The target is hydroxymyristoyl-ACP dehydratase from Pseudomonadota.

Target sequence: MLMTRGALTDLIPHAGTMCLLDGVLSWDRNRIRCIARSHRDPDNPLRHAGRLAALCGVEYASQAMAVHGGLTGGGTRPAAGYLASLRDLACRVERLDDLVDDLIIEAENLTGEGSRVIYAFSVTAAGRELLNGRAAVVIDAGIADLGAA

Starting minibinder sequence: MVIYKSTKTGEVILQLSSGKVLGPGGTNEIKLKPPNGKYPEPVAEFLIEYPHDEISYEEAKELVEKFIEKNKDEISEELAQEILDDLEETYNQ

Predicted structure:
Amino acid sequence: MLMTRGALTDLIPHAGTMCLLDGVLSWDRNRIRCIARSHRDPDNPLRHAGRLAALCGVEYASQAMAVHGGLTGGGTRPAAGYLASLRDLACRVERLDDLVDDLIIEAENLTGEGSRVIYAFSVTAAGRELLNGRAAVVIDAGIADLGAA
Amino acid sequence: MVIYKSTKTGEVILQLSSGKVLGPGGTNEIKLKPPNGKYPEPVAEFLIEYPHDEISYEEAKELVEKFIEKNKDEISEELAQEILDDLEETYNQ
């Protein structure tokens, strides 16, 4: 485990139970691999009627991308940005809260020009691919102006 | 089938048993509204109102039929039939 949850909170704006990730397993310039156990937490803020819908895995991926942005940006401040769109989503389960295995979240930077970066991402459990797709992230719009007060 | 509804816009997203996820407009793209200079909101607050087993067949059918009709120019007859078959299979179990 390269980073634990405590270190992650320095890289993303999410706090408390909204920090869904439990650690970073590996990363490089183009990709990150994270682990999470919060899908089994009954206090997970994304639960509705006691269930964590599988499409909520996109939020796990979004946080992994934010961590990756922070790490590749020098590792000292939260990445500023937002998730602009999702494409080519495939989702093979209905809910995450009943999965006994840890979630593995992978994100890979496919391309980026200026402030817009495309990631491919996946969420797996015990080698089973639960959710995958592509995300467009706007990064530096927030570094100068987005919420940086 | 899982039906998602945006808490912000009321827009519908369909997750088919095949694994396909259809966004608003009947496409493979889901556009998210950027925050007004704030940190990104959680995606789940946009996408999720209920899993399919928390709404009745009649409620689900209304949402699905409206989705197909609203997006009839983008949804092929073959895809529309897949959606309807998936709905019926989901509620006949």

Every structure and outcome here comes from computational prediction, with nothing measured in an assay.

## Variant 1: L16→E

L16→E is predicted to bind far worse than the starting design, which remains the template. In the binder's second strand, L16 only grazes target C91. The variant cannot be placed reliably, so its contacts are unknown. A charge may be costly near the target's leucines, or may unsettle the binder's own sheet.

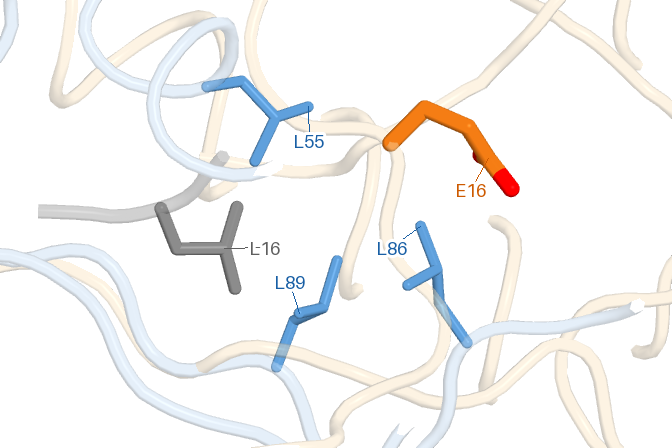
L16→E overlaid on the template's pose near target L55, L86 and L89, with the old side chain gray, the new one orange and target residues blue. In every panel, a dashed line is a polar contact in that particular model; the text counts only contacts that most of the models share.

## Variant 2: A44→V

A44→V outperforms the template in silico and replaces it. This position in the binder's first helix trades contact with target L46 for C56. Binder I30, V43 and P51 gain packing against target L86, L83 and R51, respectively, while binder E54 loses its salt bridge to R51. The larger nonpolar side chain may seat the helix more snugly.

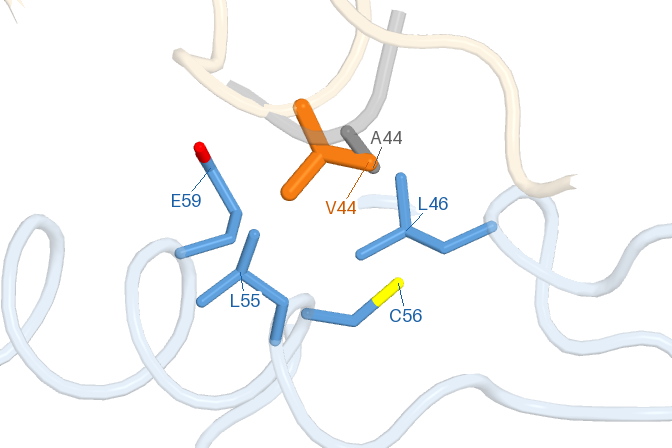
A44→V with target L46, L55, C56 and E59.

## Variant 3: K31→D

With K31→D, the design is expected to be a weaker binder. Either side chain in the fourth strand only brushes target A84 and S85, yet the pose shifts. Binder N28, I30 and P35 lose packing against target D88, L86 and Y82, while binder Y39 gains G81 and Y82. Aspartate's poor fit to β-strands may be responsible.

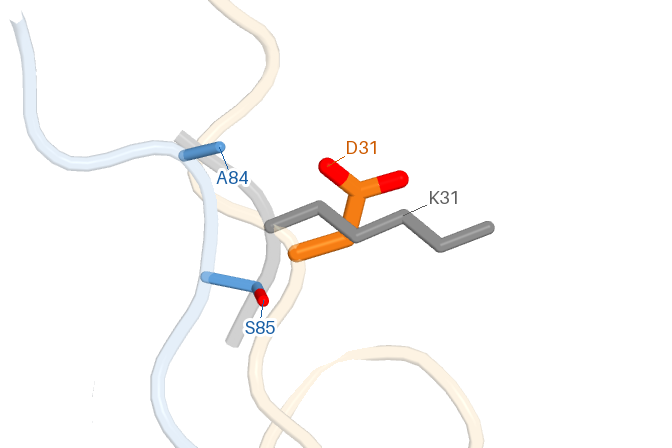
K31→D beside target A84 and S85.

## Variant 4: Q15→F

Q15→F underperforms in silico. From the second strand, glutamine rests against target C91 and hydrogen-bonds to the backbone of V93. Phenylalanine keeps C91 and reaches L55 but cannot form that bond, and binder I30 and V43 lose packing against target L86 and L83. The added hydrophobic contact apparently does not repay these losses.

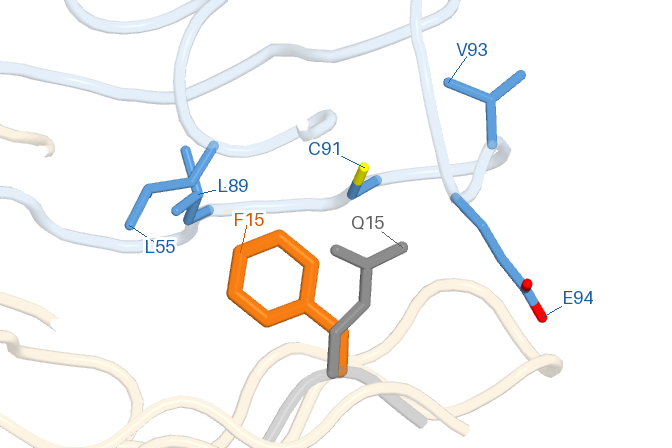
Q15→F among target L55, L89, C91, V93 and E94.

## Variant 5: E54→I

E54→I leaves predicted binding about the same and is not kept. In the template, this loop glutamate only skims target A49. Isoleucine lightly touches A49 and R51, so little is given up or gained.

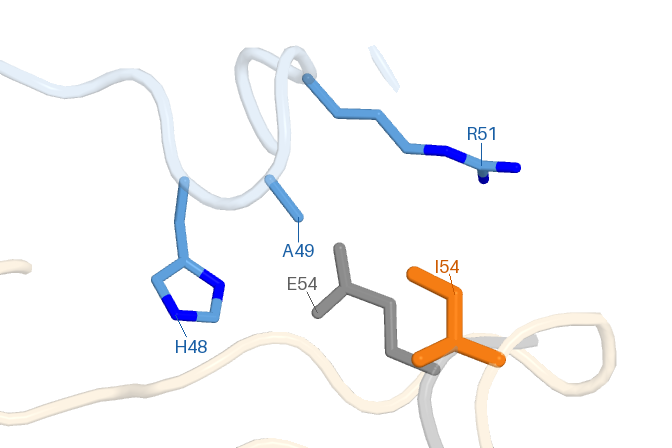
E54→I near target H48, A49 and R51.

## Variant 6: D53→N + E54→Y

D53→N + E54→Y also performs on a par with the template in silico. Neutral N53 loses the salt bridge to target R51, Y54 makes only glancing contact with A49 and R51, and binder P51 slips off R51. The salt bridge seems dispensable, perhaps because water competes for it, although the tyrosine could mask a cost.

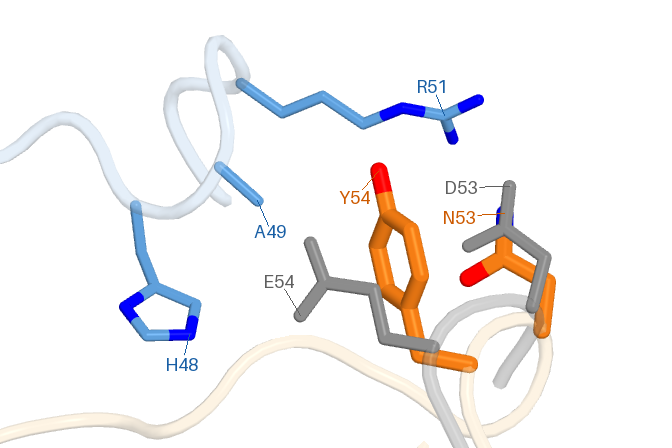
D53→N + E54→Y near target H48, A49 and R51.

## Variant 7: Y4→K + V43→G

Y4→K + V43→G is expected to be a much weaker binder. In the first strand, Y4 lies against target L55, which lysine hardly reaches. In the helix, V43 contacts target L83 and makes a backbone hydrogen bond to E59, while glycine retains only a faint touch on E59. The pose shifts too. Both mutations remove nonpolar packing, and glycine can destabilize helices, so either could drive the loss.

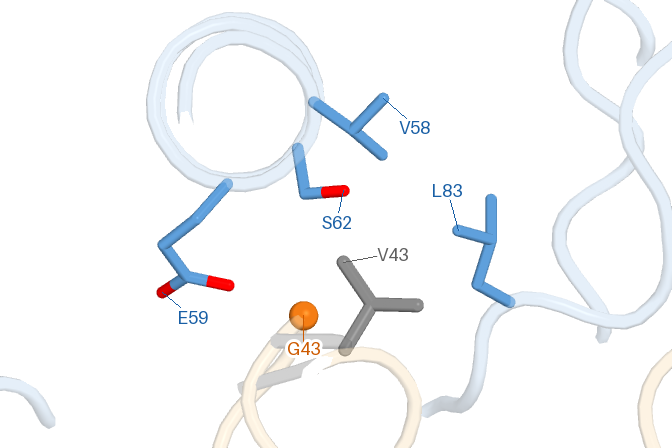
V43→G with target V58, E59, S62 and L83.

## Variant 8: V43→F + E54→Q

V43→F + E54→Q is predicted to bind worse. Phenylalanine meets target V58 and L86 but gives up L83 and the backbone bond to E59, and binder I30 loses its packing against L86. Q54 has no lasting target contact. Since position 54 has tolerated other substitutions, an oversized ring at 43 is the likelier cause, though it is not tested alone.

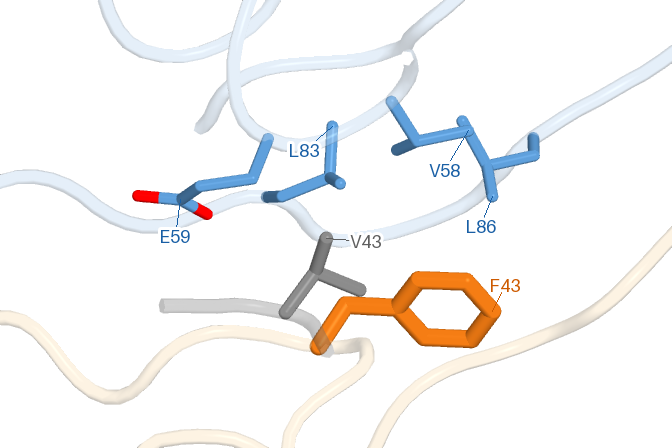
V43→F with target V58, E59, L83 and L86.

## Variant 9: P42→A + E49→R

For P42→A + E49→R, predicted binding is essentially unchanged, and the template stays. Both positions are in the first helix. Alanine drops proline's contact with target M18, and arginine lies against target H48 where glutamate met A53. Binder V43 also loses its bond to target E59. Either these contacts matter little or the changes offset each other.

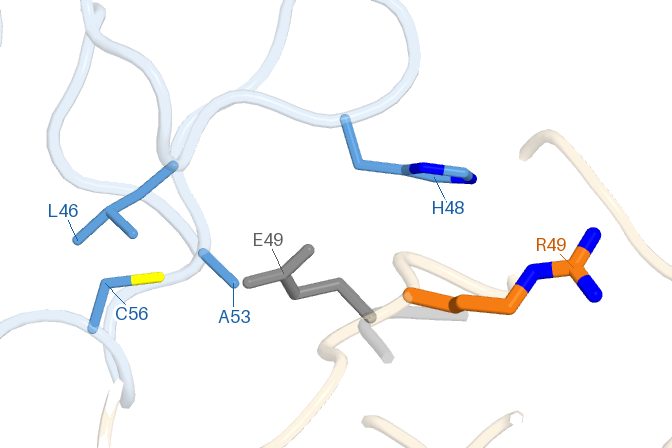
E49→R among target L46, H48, A53 and C56.

## Variant 10: G19→V

G19→V badly underperforms in silico. In the third strand, G19 forms a main-chain hydrogen bond with target C91, and with valine there the prediction finds no dependable binding mode. Glycine probably allows a close approach or a backbone shape that a branched side chain cannot.

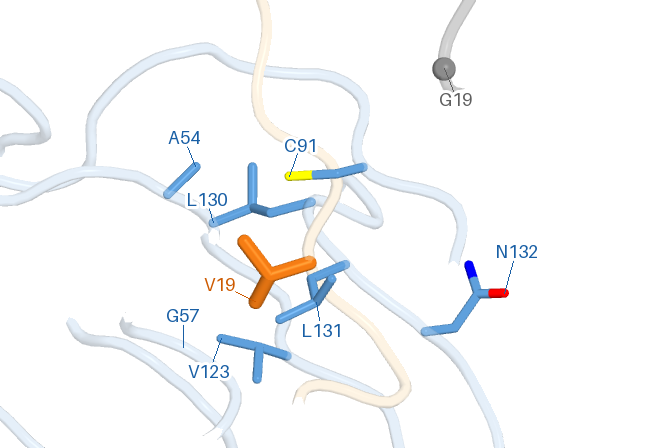
G19→V overlaid on the template's pose, with target A54, G57, C91, V123 and L130 to N132.

## Variant 11: I30→E + E49→L

I30→E + E49→L is predicted to bind much worse. In the template, I30 of the fourth strand pairs its backbone with target L86 and nestles against that leucine, while E49 touches target A53. The variant yields no trustworthy complex. A charge beside L86 is the more plausible culprit, given that arginine is tolerated at 49 in variant 9, but L49 cannot be ruled out.

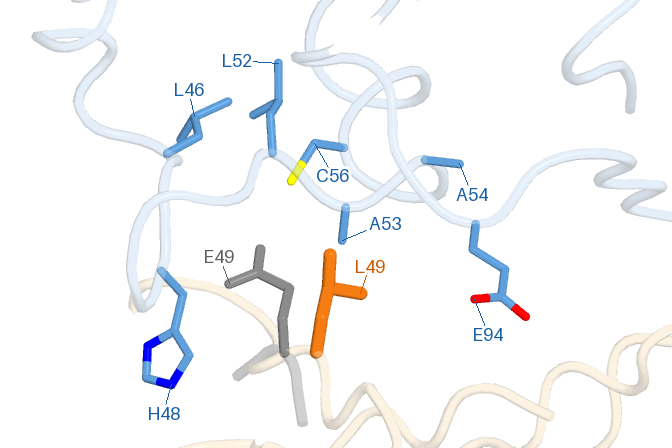
E49→L overlaid on the template's pose, near target L46, H48, L52, A53, A54, C56 and E94.

## Variant 12: E54→F

E54→F is expected to bind about as well as the template, which is retained. Like isoleucine and tyrosine, phenylalanine merely brushes target A49 and R51. Binder L32 and P51 lose packing against target L86 and R51 at no evident cost. Position 54 seems too peripheral for hydrophobic bulk to help.

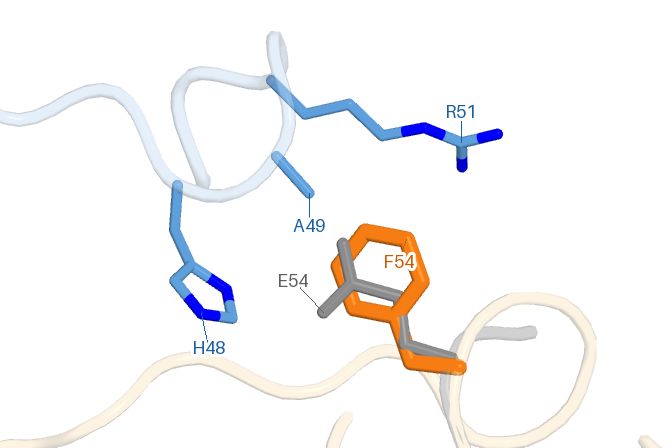
E54→F near target H48, A49 and R51.

## Variant 13: N28→K

N28→K gives a weaker binder in the prediction. In the loop before the fourth strand, asparagine engages target D88 through packing and through both main-chain and side-chain hydrogen bonds. Lysine keeps only the main-chain bond and forms no salt bridge. New contacts from binder V21 to target A90 and C91, and from binder E29 to target S85, do not compensate. A short, well-placed amide seems to suit D88 better than a long opposite charge.

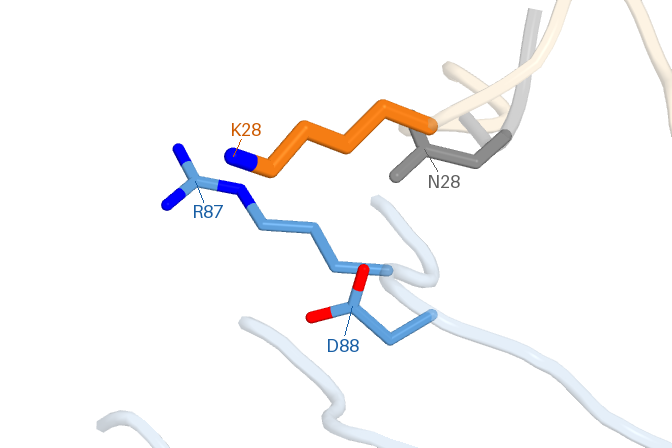
N28→K beside target R87 and D88.

## Variant 14: L32→V + P34→L

L32→V + P34→L underperforms the template in silico. In the fourth strand, valine preserves the backbone bond to target A84 and contact with L83, but loses leucine's packing against A84 and L86. In the following loop, L34 abandons proline's contact with target Y82. Shorter reach at 32 and a looser loop at 34 could each contribute.

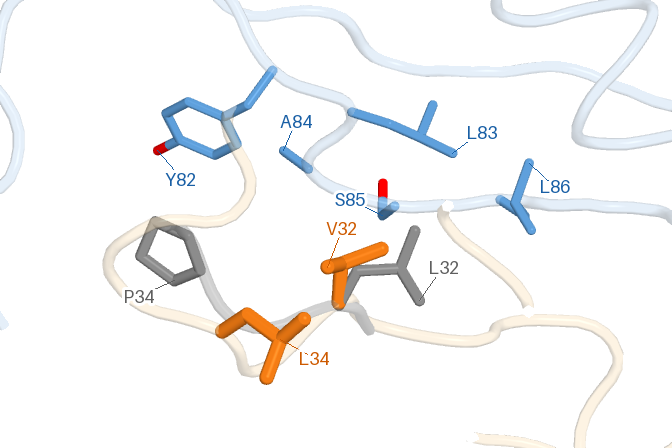
L32→V + P34→L along target Y82 to L86.

## Variant 15: V44→A + H52→W

V44→A + H52→W is predicted to bind better and becomes the template. Loop residue H52 scarcely touches target E94, whereas tryptophan lies against R51, A53 and E94 and bonds to R51 through its backbone. The restored A44 exchanges packing against target C56 for a backbone bond to E59, which V43 loses. Binder L47 gains target L55 and E59.

Reverting position 44 leaves H52→W as the only difference from the starting design, so the gain over that design belongs to tryptophan. Its broad ring probably covers surface that histidine leaves exposed.

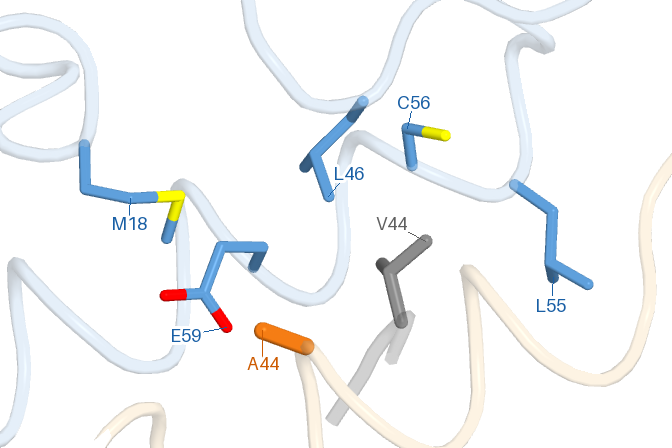
V44→A with target M18, L46, L55, C56 and E59.

## Variant 16: A44→H + P51→Q

A44→H + P51→Q matches the new template in silico, near enough, and is not carried forward. Histidine swaps the backbone bond to target E59 for contact with M18. In the loop, glutamine keeps proline's contact with target H48 and adds a hydrogen bond to it. Both positions appear adaptable, though opposing effects could cancel.

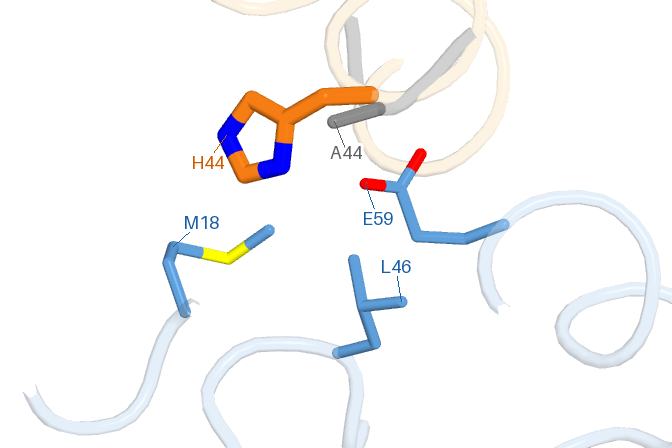
A44→H with target M18, L46 and E59.

## Variant 17: E29→K + L32→Q

E29→K + L32→Q is expected to be a far weaker binder. Both lie in the fourth strand. Lysine still touches target R87 but replaces a salt bridge with like charges. Glutamine keeps the backbone bond to target A84 but loses leucine's packing against L83 and A84. Farther away, binder W52 loses its backbone bond to target R51. Charge repulsion and lost hydrophobic contact are both plausible causes, and this pair cannot separate them.

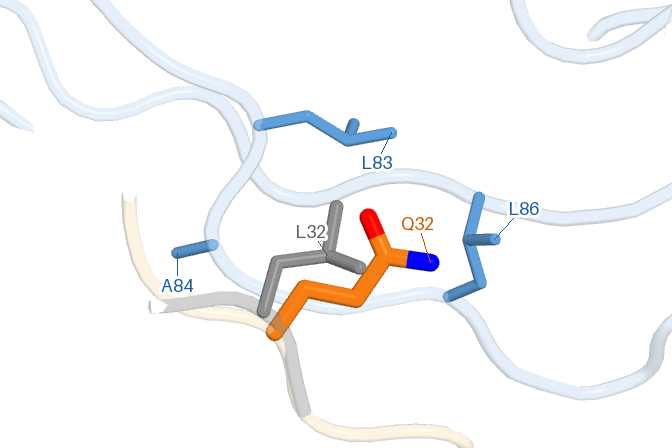
L32→Q beside target L83, A84 and L86.

## What the target favors

The best design is variant 15, which differs from the start only by H52→W and is predicted to bind far better than it.

Final sequence: MVIYKSTKTGEVILQLSSGKVLGPGGTNEIKLKPPNGKYPEPVAEFLIEYPWDEISYEEAKELVEKFIEKNKDEISEELAQEILDDLEETYNQ

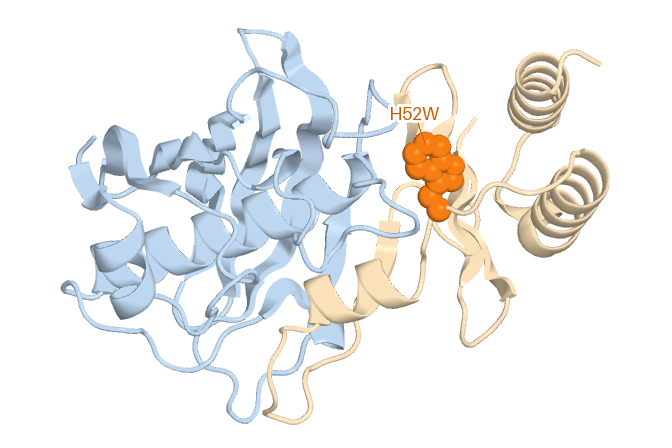
The whole final complex, with the target pale blue, the binder pale orange and the changed side chain as orange spheres.

The predictions favor backbone pairing along target A84 to C91, supplied by binder L32, I30, N28, V21 and G19. Single mutations support keeping glycine at 19, asparagine at 28 facing target D88, and glutamine at 15 for the backbone of target V93. They also favor leaving L16 and K31 in place over acidic replacements, despite their slight target contact.

Paired mutations suggest, less directly, keeping binder Y4 against target L55, nonpolar I30 and L32 along the target strand, P34 against Y82, a compact V43 near V58 and L83, and acidic E29 opposite R87.

The clearest predicted gain is tryptophan at binder position 52, spanning target R51, A53 and E94. Valine at 44 helps the starting design but is untested alongside W52. Position 54 accepts varied side chains without benefit, and 42, 49, 51 and 53 look tolerant in the combinations tried. The changes to avoid are those that put charge at nonpolar strand positions, add bulk at 19, or trade a fitted hydrogen bond for a larger side chain at 15 or 28.